# Fitting a nanobody to a bacterial polyketide cyclase

The nanobody in this study covers a largely hydrophobic surface of a bacterial polyketide cyclase, formed by a helical segment, nearby loops and parts of several β-strands.

Target sequence: MIEIDESCEVRASAQVLWQVITDFDRYADWNPFVIACAADLREGQPIDMKVQLFKHFAQPQRETIFEVNPGVAFRYGLGPGRLGALSSLRSHEVQPRGSDQSLYRSHFRLTGWLAPLTKVWLGQRLEHGFRAMTQALVTQAEALPPPLEPRP

Starting nanobody: QVQLQQSGGGLVQAGGSLRLSCAASGRTSSIDAMGWFRQAPGKEREFVGGIILITDLKTYADSVRGRFTISRDDAKATVYLQMNSLKPEDTAVYYCATATFVFGGGPFSVRFIWGQGTQVTVSS

A model of the two together, with the target as the first chain:
Amino acid sequence: MIEIDESCEVRASAQVLWQVITDFDRYADWNPFVIACAADLREGQPIDMKVQLFKHFAQPQRETIFEVNPGVAFRYGLGPGRLGALSSLRSHEVQPRGSDQSLYRSHFRLTGWLAPLTKVWLGQRLEHGFRAMTQALVTQAEALPPPLEPRP
Amino acid sequence: QVQLQQSGGGLVQAGGSLRLSCAASGRTSSIDAMGWFRQAPGKEREFVGGIILITDLKTYADSVRGRFTISRDDAKATVYLQMNSLKPEDTAVYYCATATFVFGGGPFSVRFIWGQGTQVTVSS
């Protein structure tokens, strides 16, 4: 089993953070790990990604969206499959911490009888990639202006 | 390329034992894991047990844990499945497979290369 957790305070509202993480068409502008992404954010729909695990090649990856809690969290991954070889879960969560503060949490779990092999070959690359994505997400969210409030 | 040749199946009475063999040939240095699977008539193929060769880590399905054991002979590029305390429910075609990561697929893309299958029949 592989389990990777990231948690980071963000100097931006939960609303802004949610907008950044769910604006999949703009991942190419900021995300060094998932360098392209396309999805309709609804349960049961595919999420198509290009994942930069290697310096010179981004790997295509299609997974399924398992759960969406709008403004709060979404989860996707590979189900257990027919042979139990690999099953994955990636979760993104945003939590308010004040008017212009939020907490970002990312969770990744990989299970199945081949997960120990994946850990040997890709474990450090996955940890580096998730950390880089988290840092870039924070930078992107903190660079955006606060959401516009209604004006009189 | 890798080819897998299976042997060792047959007919046995309940409570008996069999040892299945899966011999690899070709580019065997590319084999990182070997799995055992079975398919009973009218059922889907299911995982029985597997081994990660570089760590010698062995994993078994709950239905066979404590009864089946995976071992290896690296000089012969062969993996074995020792099946003890066999039950009629273990009757199936047993397959071995090698698993490799597919470069250019997704980061969790795995390709299986299958052996030809070996019938195991456990009589009451």

All structures and outcomes here are computed, with each design judged at its predicted interface, and none is measured. Numbering runs sequentially along each chain rather than by an antibody scheme. Each step mutates the current lead, initially the starting nanobody, and is compared with it.

## 1. A99W and F112M

In the binder's CDR3, Ala99 touches target Leu114, and Phe112 lies against target Leu83 and Trp113. The predicted interaction suffers severely, and the lead stands. No reliable complex emerges. Tryptophan may overfill an alanine-sized space, but its effect cannot be separated from the loss of the phenylalanine ring.

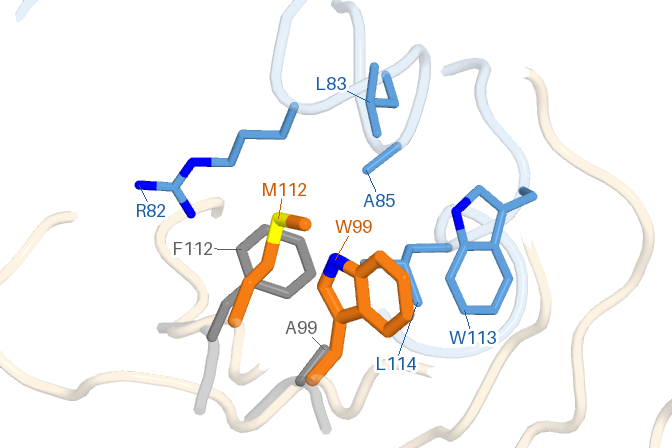
A99W and F112M near target Leu83, Trp113 and Leu114, with old side chains gray, new ones orange and target residues blue. In every panel, a dashed line is a polar contact in that particular model; some don't hold up in repeat predictions, and the text doesn't count them.

## 2. G35V

Gly35 in CDR1 grazes target Trp113. Introduced into the binder, G35V compromises predicted affinity and is dropped. Val35 skims target Leu117, and binder Phe108 gains target Leu86. However, binder Ala33 loses target Trp113, while binder Ile52 and Ala99 lose target Leu114. The added bulk probably displaces this part of the interface.

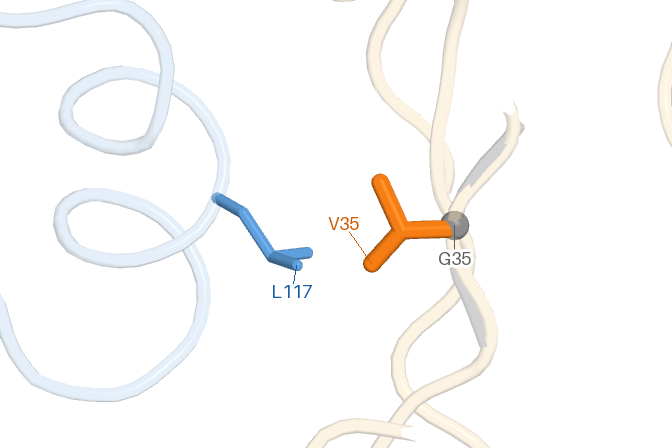
G35V near target Leu117, with the old binder laid onto the new pose.

## 3. F108L

Phe108 in CDR3 sits among target Leu78, Phe108, Leu110, Thr118 and Leu126. The predicted outcome of F108L is essentially no change, and the lead keeps phenylalanine. The leucine retains only target Leu78 and Leu110, suggesting that a smaller hydrophobe supplies the packing that matters most here.

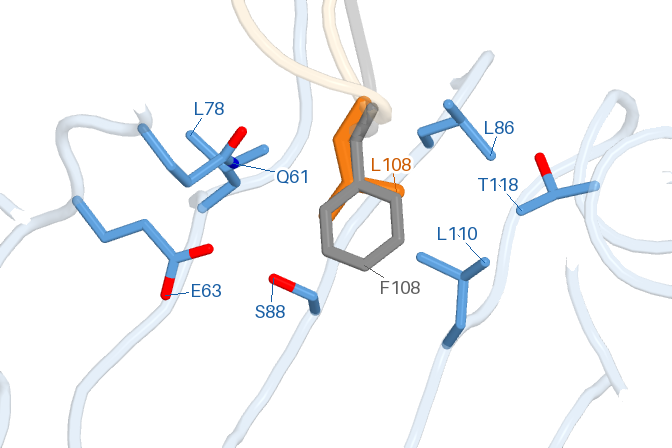
F108L among target Leu78, Leu86, Leu110 and Thr118.

## 4. D32S, I51P and T55S

Asp32 in CDR1 rests against target Leu117; in CDR2, Ile51 and Thr55 brush target Trp113 and Val120, respectively. Predicted affinity is compromised, and the set is discarded. Ser55 still brushes target Val120, but Ser32 and Pro51 make no lasting contact. Binder Ala33 also loses target Trp113, and binder Ile52 loses target Leu114. Proline may distort the backbone, though no mutation is isolated.

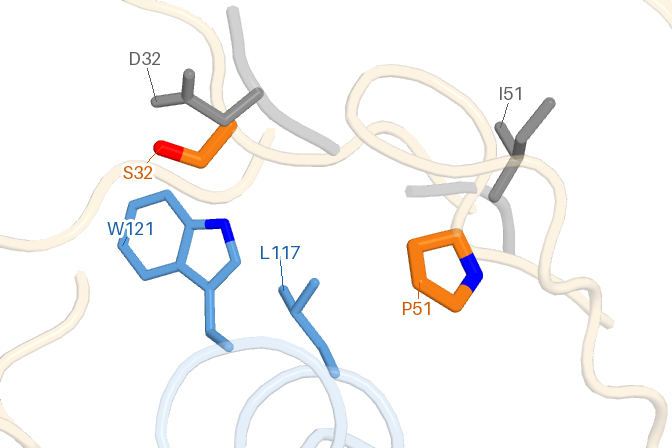
D32S and I51P near target Leu117 and Trp121, with the old binder laid onto the new pose.

## 5. I54N, T55A and L57G

In CDR2, Ile54 skims target Leu117, Val120 and Trp121, Thr55 skims target Val120, and Leu57 covers target Pro116. Following these mutations, predicted binding is reduced, so the lead remains. All three positions lose steady contact, although binder Phe103 gains target Phe57. Smaller or more polar side chains probably leave the hydrophobic helix less well covered.

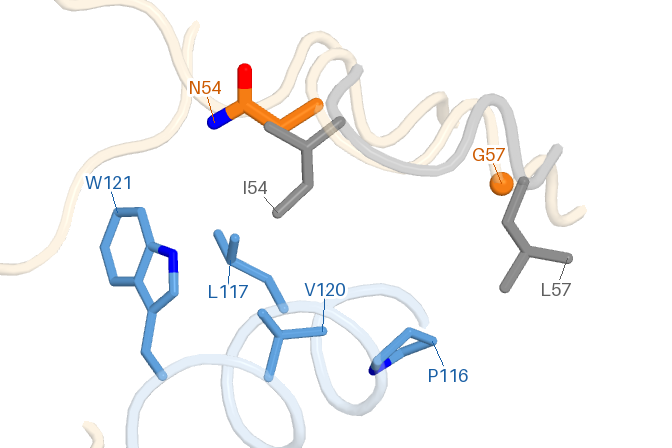
I54N and L57G beside target Pro116, Leu117, Val120 and Trp121.

## 6. I52F

Ile52 in CDR2 meets Leu114 and Leu117 of the target helix. The modelled interaction suffers badly, and the mutation is rejected. The variant cannot be placed reliably on the target. A rigid ring may be hard to accommodate with the surrounding side chains unchanged.

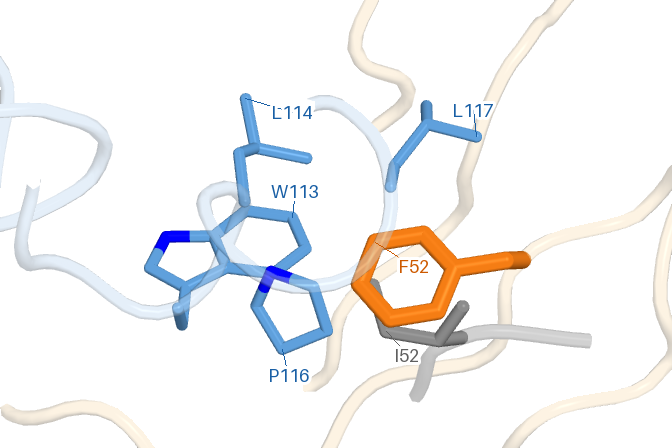
I52F near target Trp113, Leu114, Pro116 and Leu117.

## 7. I52F, L57Y and F101W

Ile52 and Leu57 in CDR2 cover target Leu114, Pro116 and Leu117 between them, while Phe101 in CDR3 touches target Leu117 and Thr118. Together the mutations lower predicted affinity, and none is kept. Phe52 now lies against target Leu114, Pro116 and Leu117, so the ring can fit in some settings. Trp101 adds target Trp121, but Tyr57 only grazes target Pro116, and binder Ala33 loses target Trp113. The larger rings may gain some contacts at the expense of others.

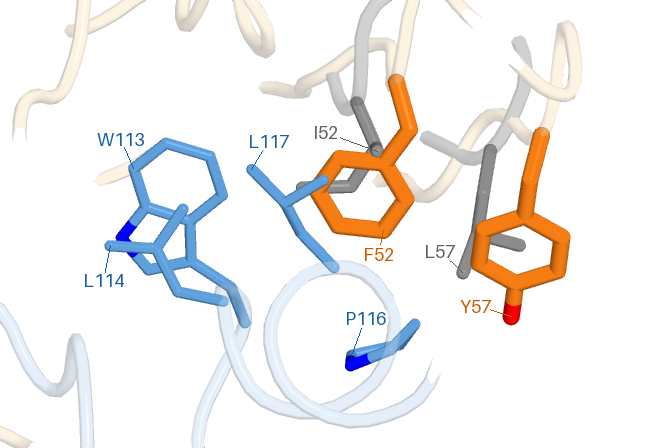
I52F and L57Y beside target Trp113, Leu114, Pro116 and Leu117.

## 8. I52G and F101L

Ile52 in CDR2 and Phe101 in CDR3 flank target Leu117, also touching target Leu114 and Thr118, respectively. The predicted outcome for target engagement is a large loss, and the lead stays. No dependable pose results. Glycine could leave a cavity and loosen CDR2, but this pair alone cannot establish the cause.

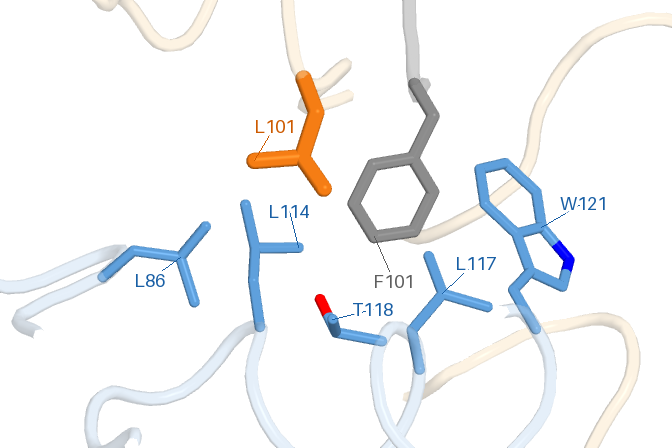
F101L near target Leu114, Leu117, Thr118 and Trp121.

## 9. T55G and F103L

Thr55 in CDR2 lightly touches target Val120, and Phe103 in CDR3 meets target Phe54. Predicted affinity is compromised, and both are set aside. Neither replacement holds a steady contact. Lost aromatic packing or a more flexible CDR2 could be responsible.

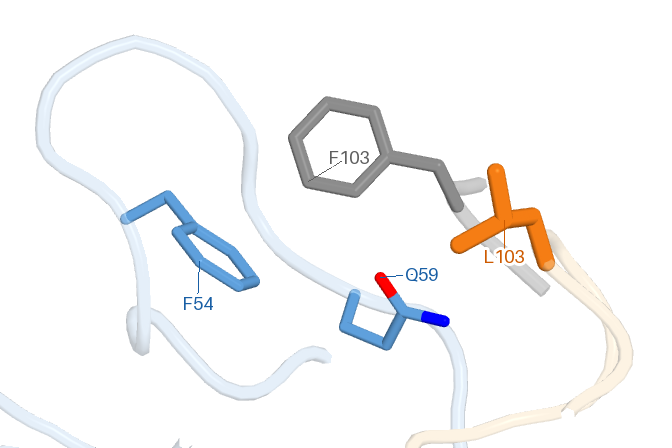
F103L near target Phe54 and Gln59.

## 10. A99M and V110A

Ala99 and Val110 in CDR3 both contact target Leu114. Following the double mutation, modelled binding is reduced, and the lead is retained. Met99 keeps the contact, whereas Ala110 hardly reaches. Binder Phe101 gains target Leu122 and binder Gly106 forms a backbone hydrogen bond to target Gln59, but binder Phe108 parts from target Phe108. Redistributing bulk seems to shift the loop unfavorably.

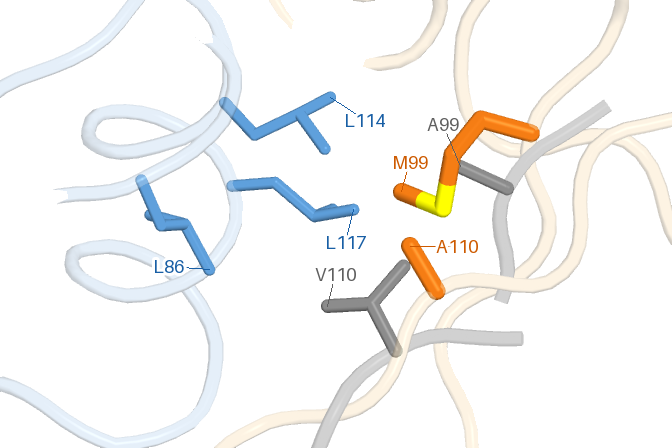
A99M and V110A around target Leu86, Leu114 and Leu117.

## 11. F101L

Phe101 in CDR3 lies against target Leu117 and Thr118. The predicted interaction benefits, and this variant becomes the current lead. Leu101 keeps both partners and adds target Trp121; binder Ala99 gains target Trp113, and binder Phe103 gains target Leu122. The compact hydrophobe probably lets the loop settle against the helix. The result also points to I52G as the likelier problem in step 8.

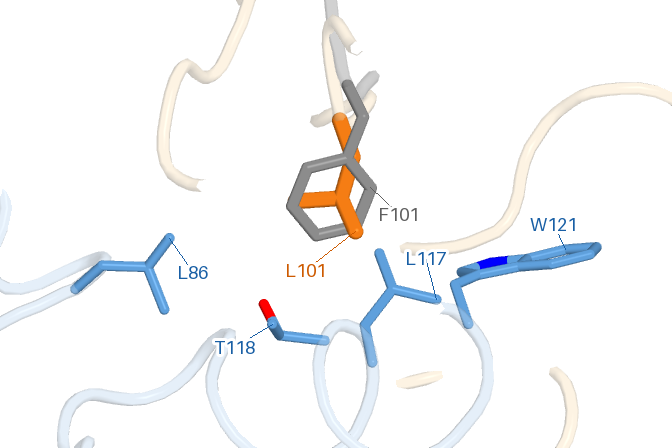
F101L beside target Leu117, Thr118 and Trp121.

## 12. G104D and P107L

In CDR3, Gly104 brushes target Phe57, Gln59 and Pro60, while Pro107 contacts target Leu53, Gln59 and Gln61. Introduced together, the mutations improve predicted affinity, and both join the lead. Asp104 has no steady partner. Leu107 keeps proline's contacts, adds target Val51 and forms a backbone hydrogen bond to target Gln61, while binder Phe108 gains target Ser88. Leucine offers longer reach and a backbone NH that proline lacks, a plausible explanation, although neither mutation is tested alone.

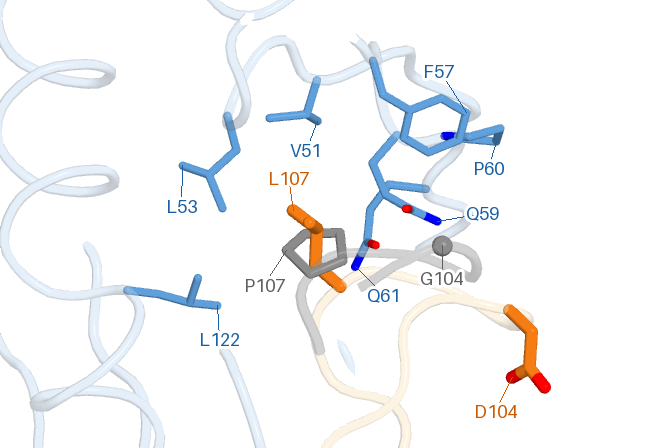
P107L and G104D beside target Val51, Leu53, Gln59 and Gln61.

## 13. D32E, L57F and F103G

Asp32 in CDR1 touches target Leu117, and Leu57 in CDR2 touches target Pro116. Phe103 in CDR3 now meets target Leu122 and makes a backbone hydrogen bond to target Gln59. The predicted outcome is a loss, leaving the lead unchanged. Glu32 adds a hydrogen bond to target Trp121, and Phe57 still covers target Pro116. Gly103 keeps the backbone bond but loses target Leu122, and binder Leu101 loses target Trp121. The lost packing may outweigh the new bond.

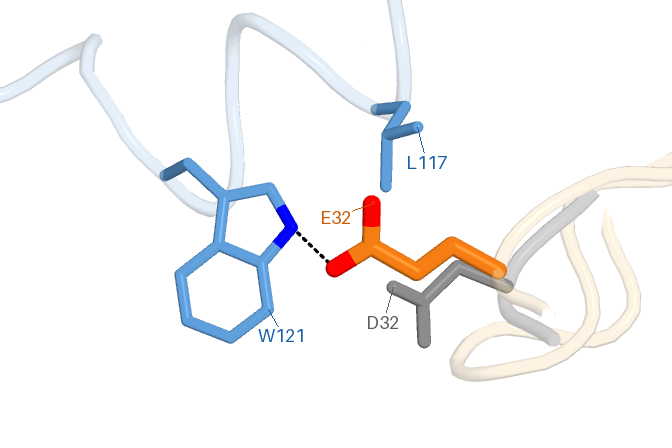
D32E beside target Leu117 and Trp121.

## 14. F103L

Phe103 in CDR3 touches target Leu122 and hydrogen-bonds through its backbone to target Gln59. Predicted affinity is essentially unaltered, and phenylalanine stays. Leu103 preserves the bond and trades target Leu122 for target Phe54 and Gln59. The ring seems dispensable here, so the loss in step 9 may reflect T55G or the earlier CDR3.

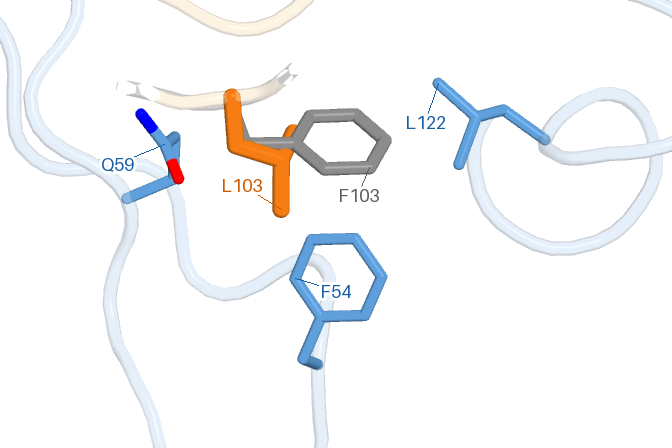
F103L among target Phe54, Gln59 and Leu122.

## 15. L57T

Leu57 in CDR2 rests on target Pro116. Following L57T, predicted binding is about the same, and the mutation is not adopted. Threonine maintains the contact, suggesting that a short branched side chain is enough.

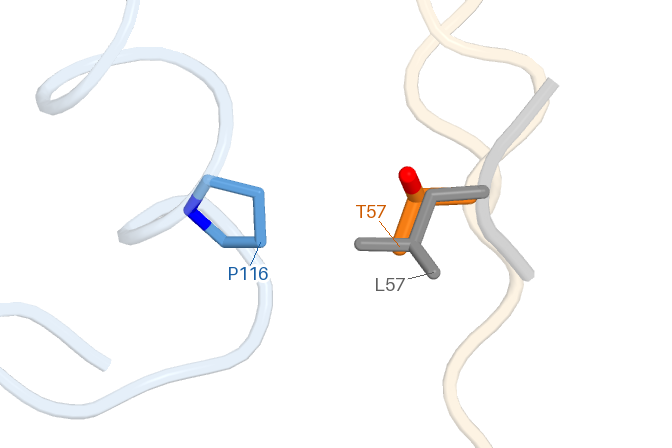
L57T beside target Pro116.

## 16. K58T, L101R and V110F

Lys58 in CDR2 has no steady partner. In CDR3, Leu101 meets target Leu117, Thr118 and Trp121, and Val110 meets target Leu86 and Leu114. The modelled interaction is largely unaffected, and the lead stands. Thr58 remains free, Arg101 lies against target Trp121 and Leu122, and Phe110 extends to target Leu117 and Trp121. Binder Ile54 gains target Leu117, but binder Ala99, Phe103 and Phe108 lose target Trp113, Leu122 and Ser88, respectively. Phe110 may compensate by covering surface that position 101 vacates.

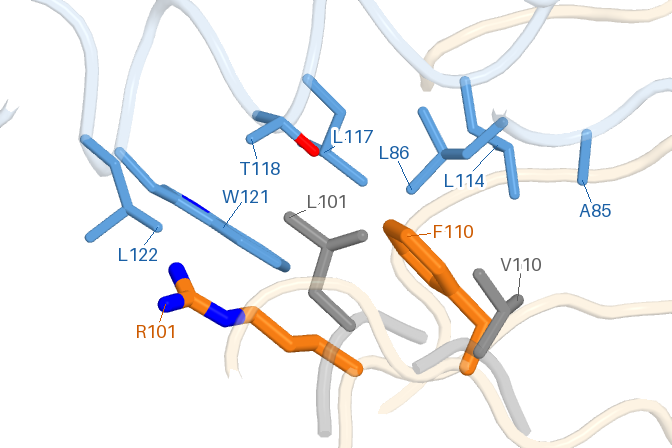
V110F and L101R among target Leu114, Leu117, Trp121 and Leu122.

## 17. L101Y, L107Y and F108I

In CDR3, Leu101 faces the target helix, Leu107 contacts target Val51, Leu53, Gln59 and Gln61, and Phe108 fills the hollow around target Leu78 and Leu110. The combination sharply compromises predicted affinity and is rejected. Tyr101 hydrogen-bonds to target Thr118 and the backbone of target Leu114. Tyr107 hydrogen-bonds to target Glu63 but loses target Val51, and Ile108 retains only target Leu86. The new polar bonds probably cannot repay the vacated hollow, which leucine still occupied in step 3, though all three mutations may contribute.

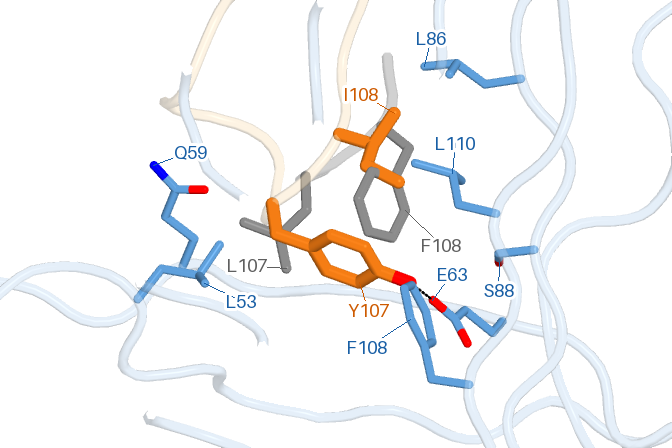
L107Y and F108I among target Leu53, Glu63, Leu86, Phe108 and Leu110.

## 18. V102D, G105R and F112Y

In CDR3, Val102 and Gly105 lack steady partners, and Phe112 touches target Leu83. The predicted outcome is an improvement, and all three enter the lead. Asp102 remains free, Arg105 grazes target Gln59, Tyr112 keeps target Leu83, and binder Ile52 gains target Trp113. These modest contact changes do not clearly explain the gain.

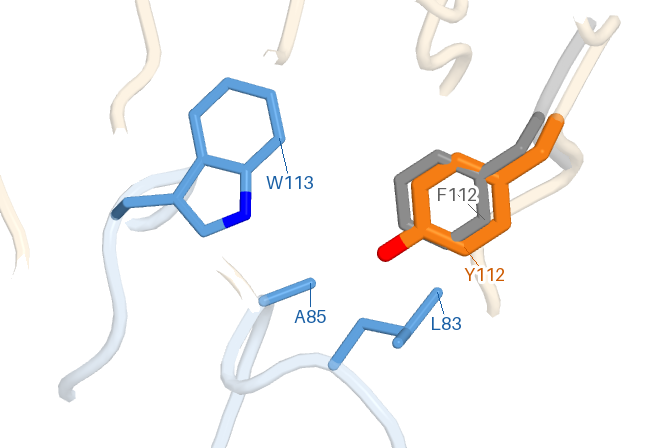
F112Y near target Leu83, Ala85 and Trp113.

## What the predictions favor

The best design carries F101L, V102D, G104D, G105R, P107L and F112Y, all in CDR3. Its interface is modelled with confidence, and its predicted binding is far better than that of the starting nanobody.

Final nanobody: QVQLQQSGGGLVQAGGSLRLSCAASGRTSSIDAMGWFRQAPGKEREFVGGIILITDLKTYADSVRGRFTISRDDAKATVYLQMNSLKPEDTAVYYCATATLDFDRGLFSVRYIWGQGTQVTVSS

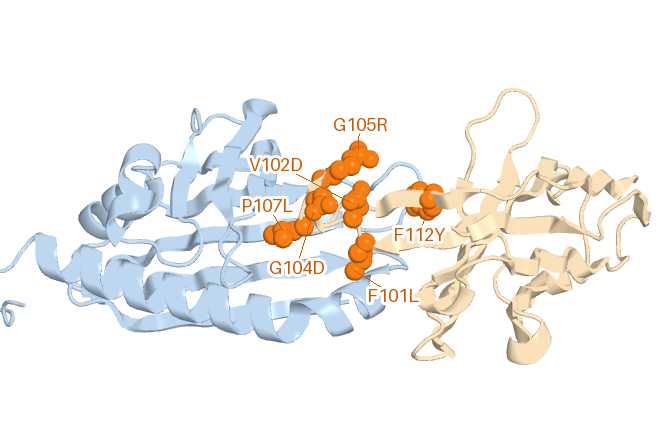
The final complex, with the target pale blue, the binder pale orange and side chains that differ from the start as orange spheres.

The predictions favor closely fitted hydrophobic coverage. Against the target helix, they favor binder Ile52 and Leu101, supported by Ala99 and Val110, with leucine or threonine at position 57. Binder Phe37, Phe47, Tyr112 and Trp114 provide an aromatic surface for target Leu83, and the first two also cover target Trp113.

At the CDR3 tip, phenylalanine or leucine suits binder position 108, reaching target Leu78 and Leu110, and either serves at position 103. Binder Leu107 combines nonpolar packing with backbone bonding to target Gln61, alongside backbone bonds to target Gln59. Charged residues are accommodated at binder positions 102, 104 and 105.

The predictions disfavor added bulk at binder position 35, phenylalanine alone at 52, and combinations that strip CDR2 of side chains or enlarge position 99. Designs that gain side-chain hydrogen bonds while surrendering hydrophobic packing are also predicted to bind less well.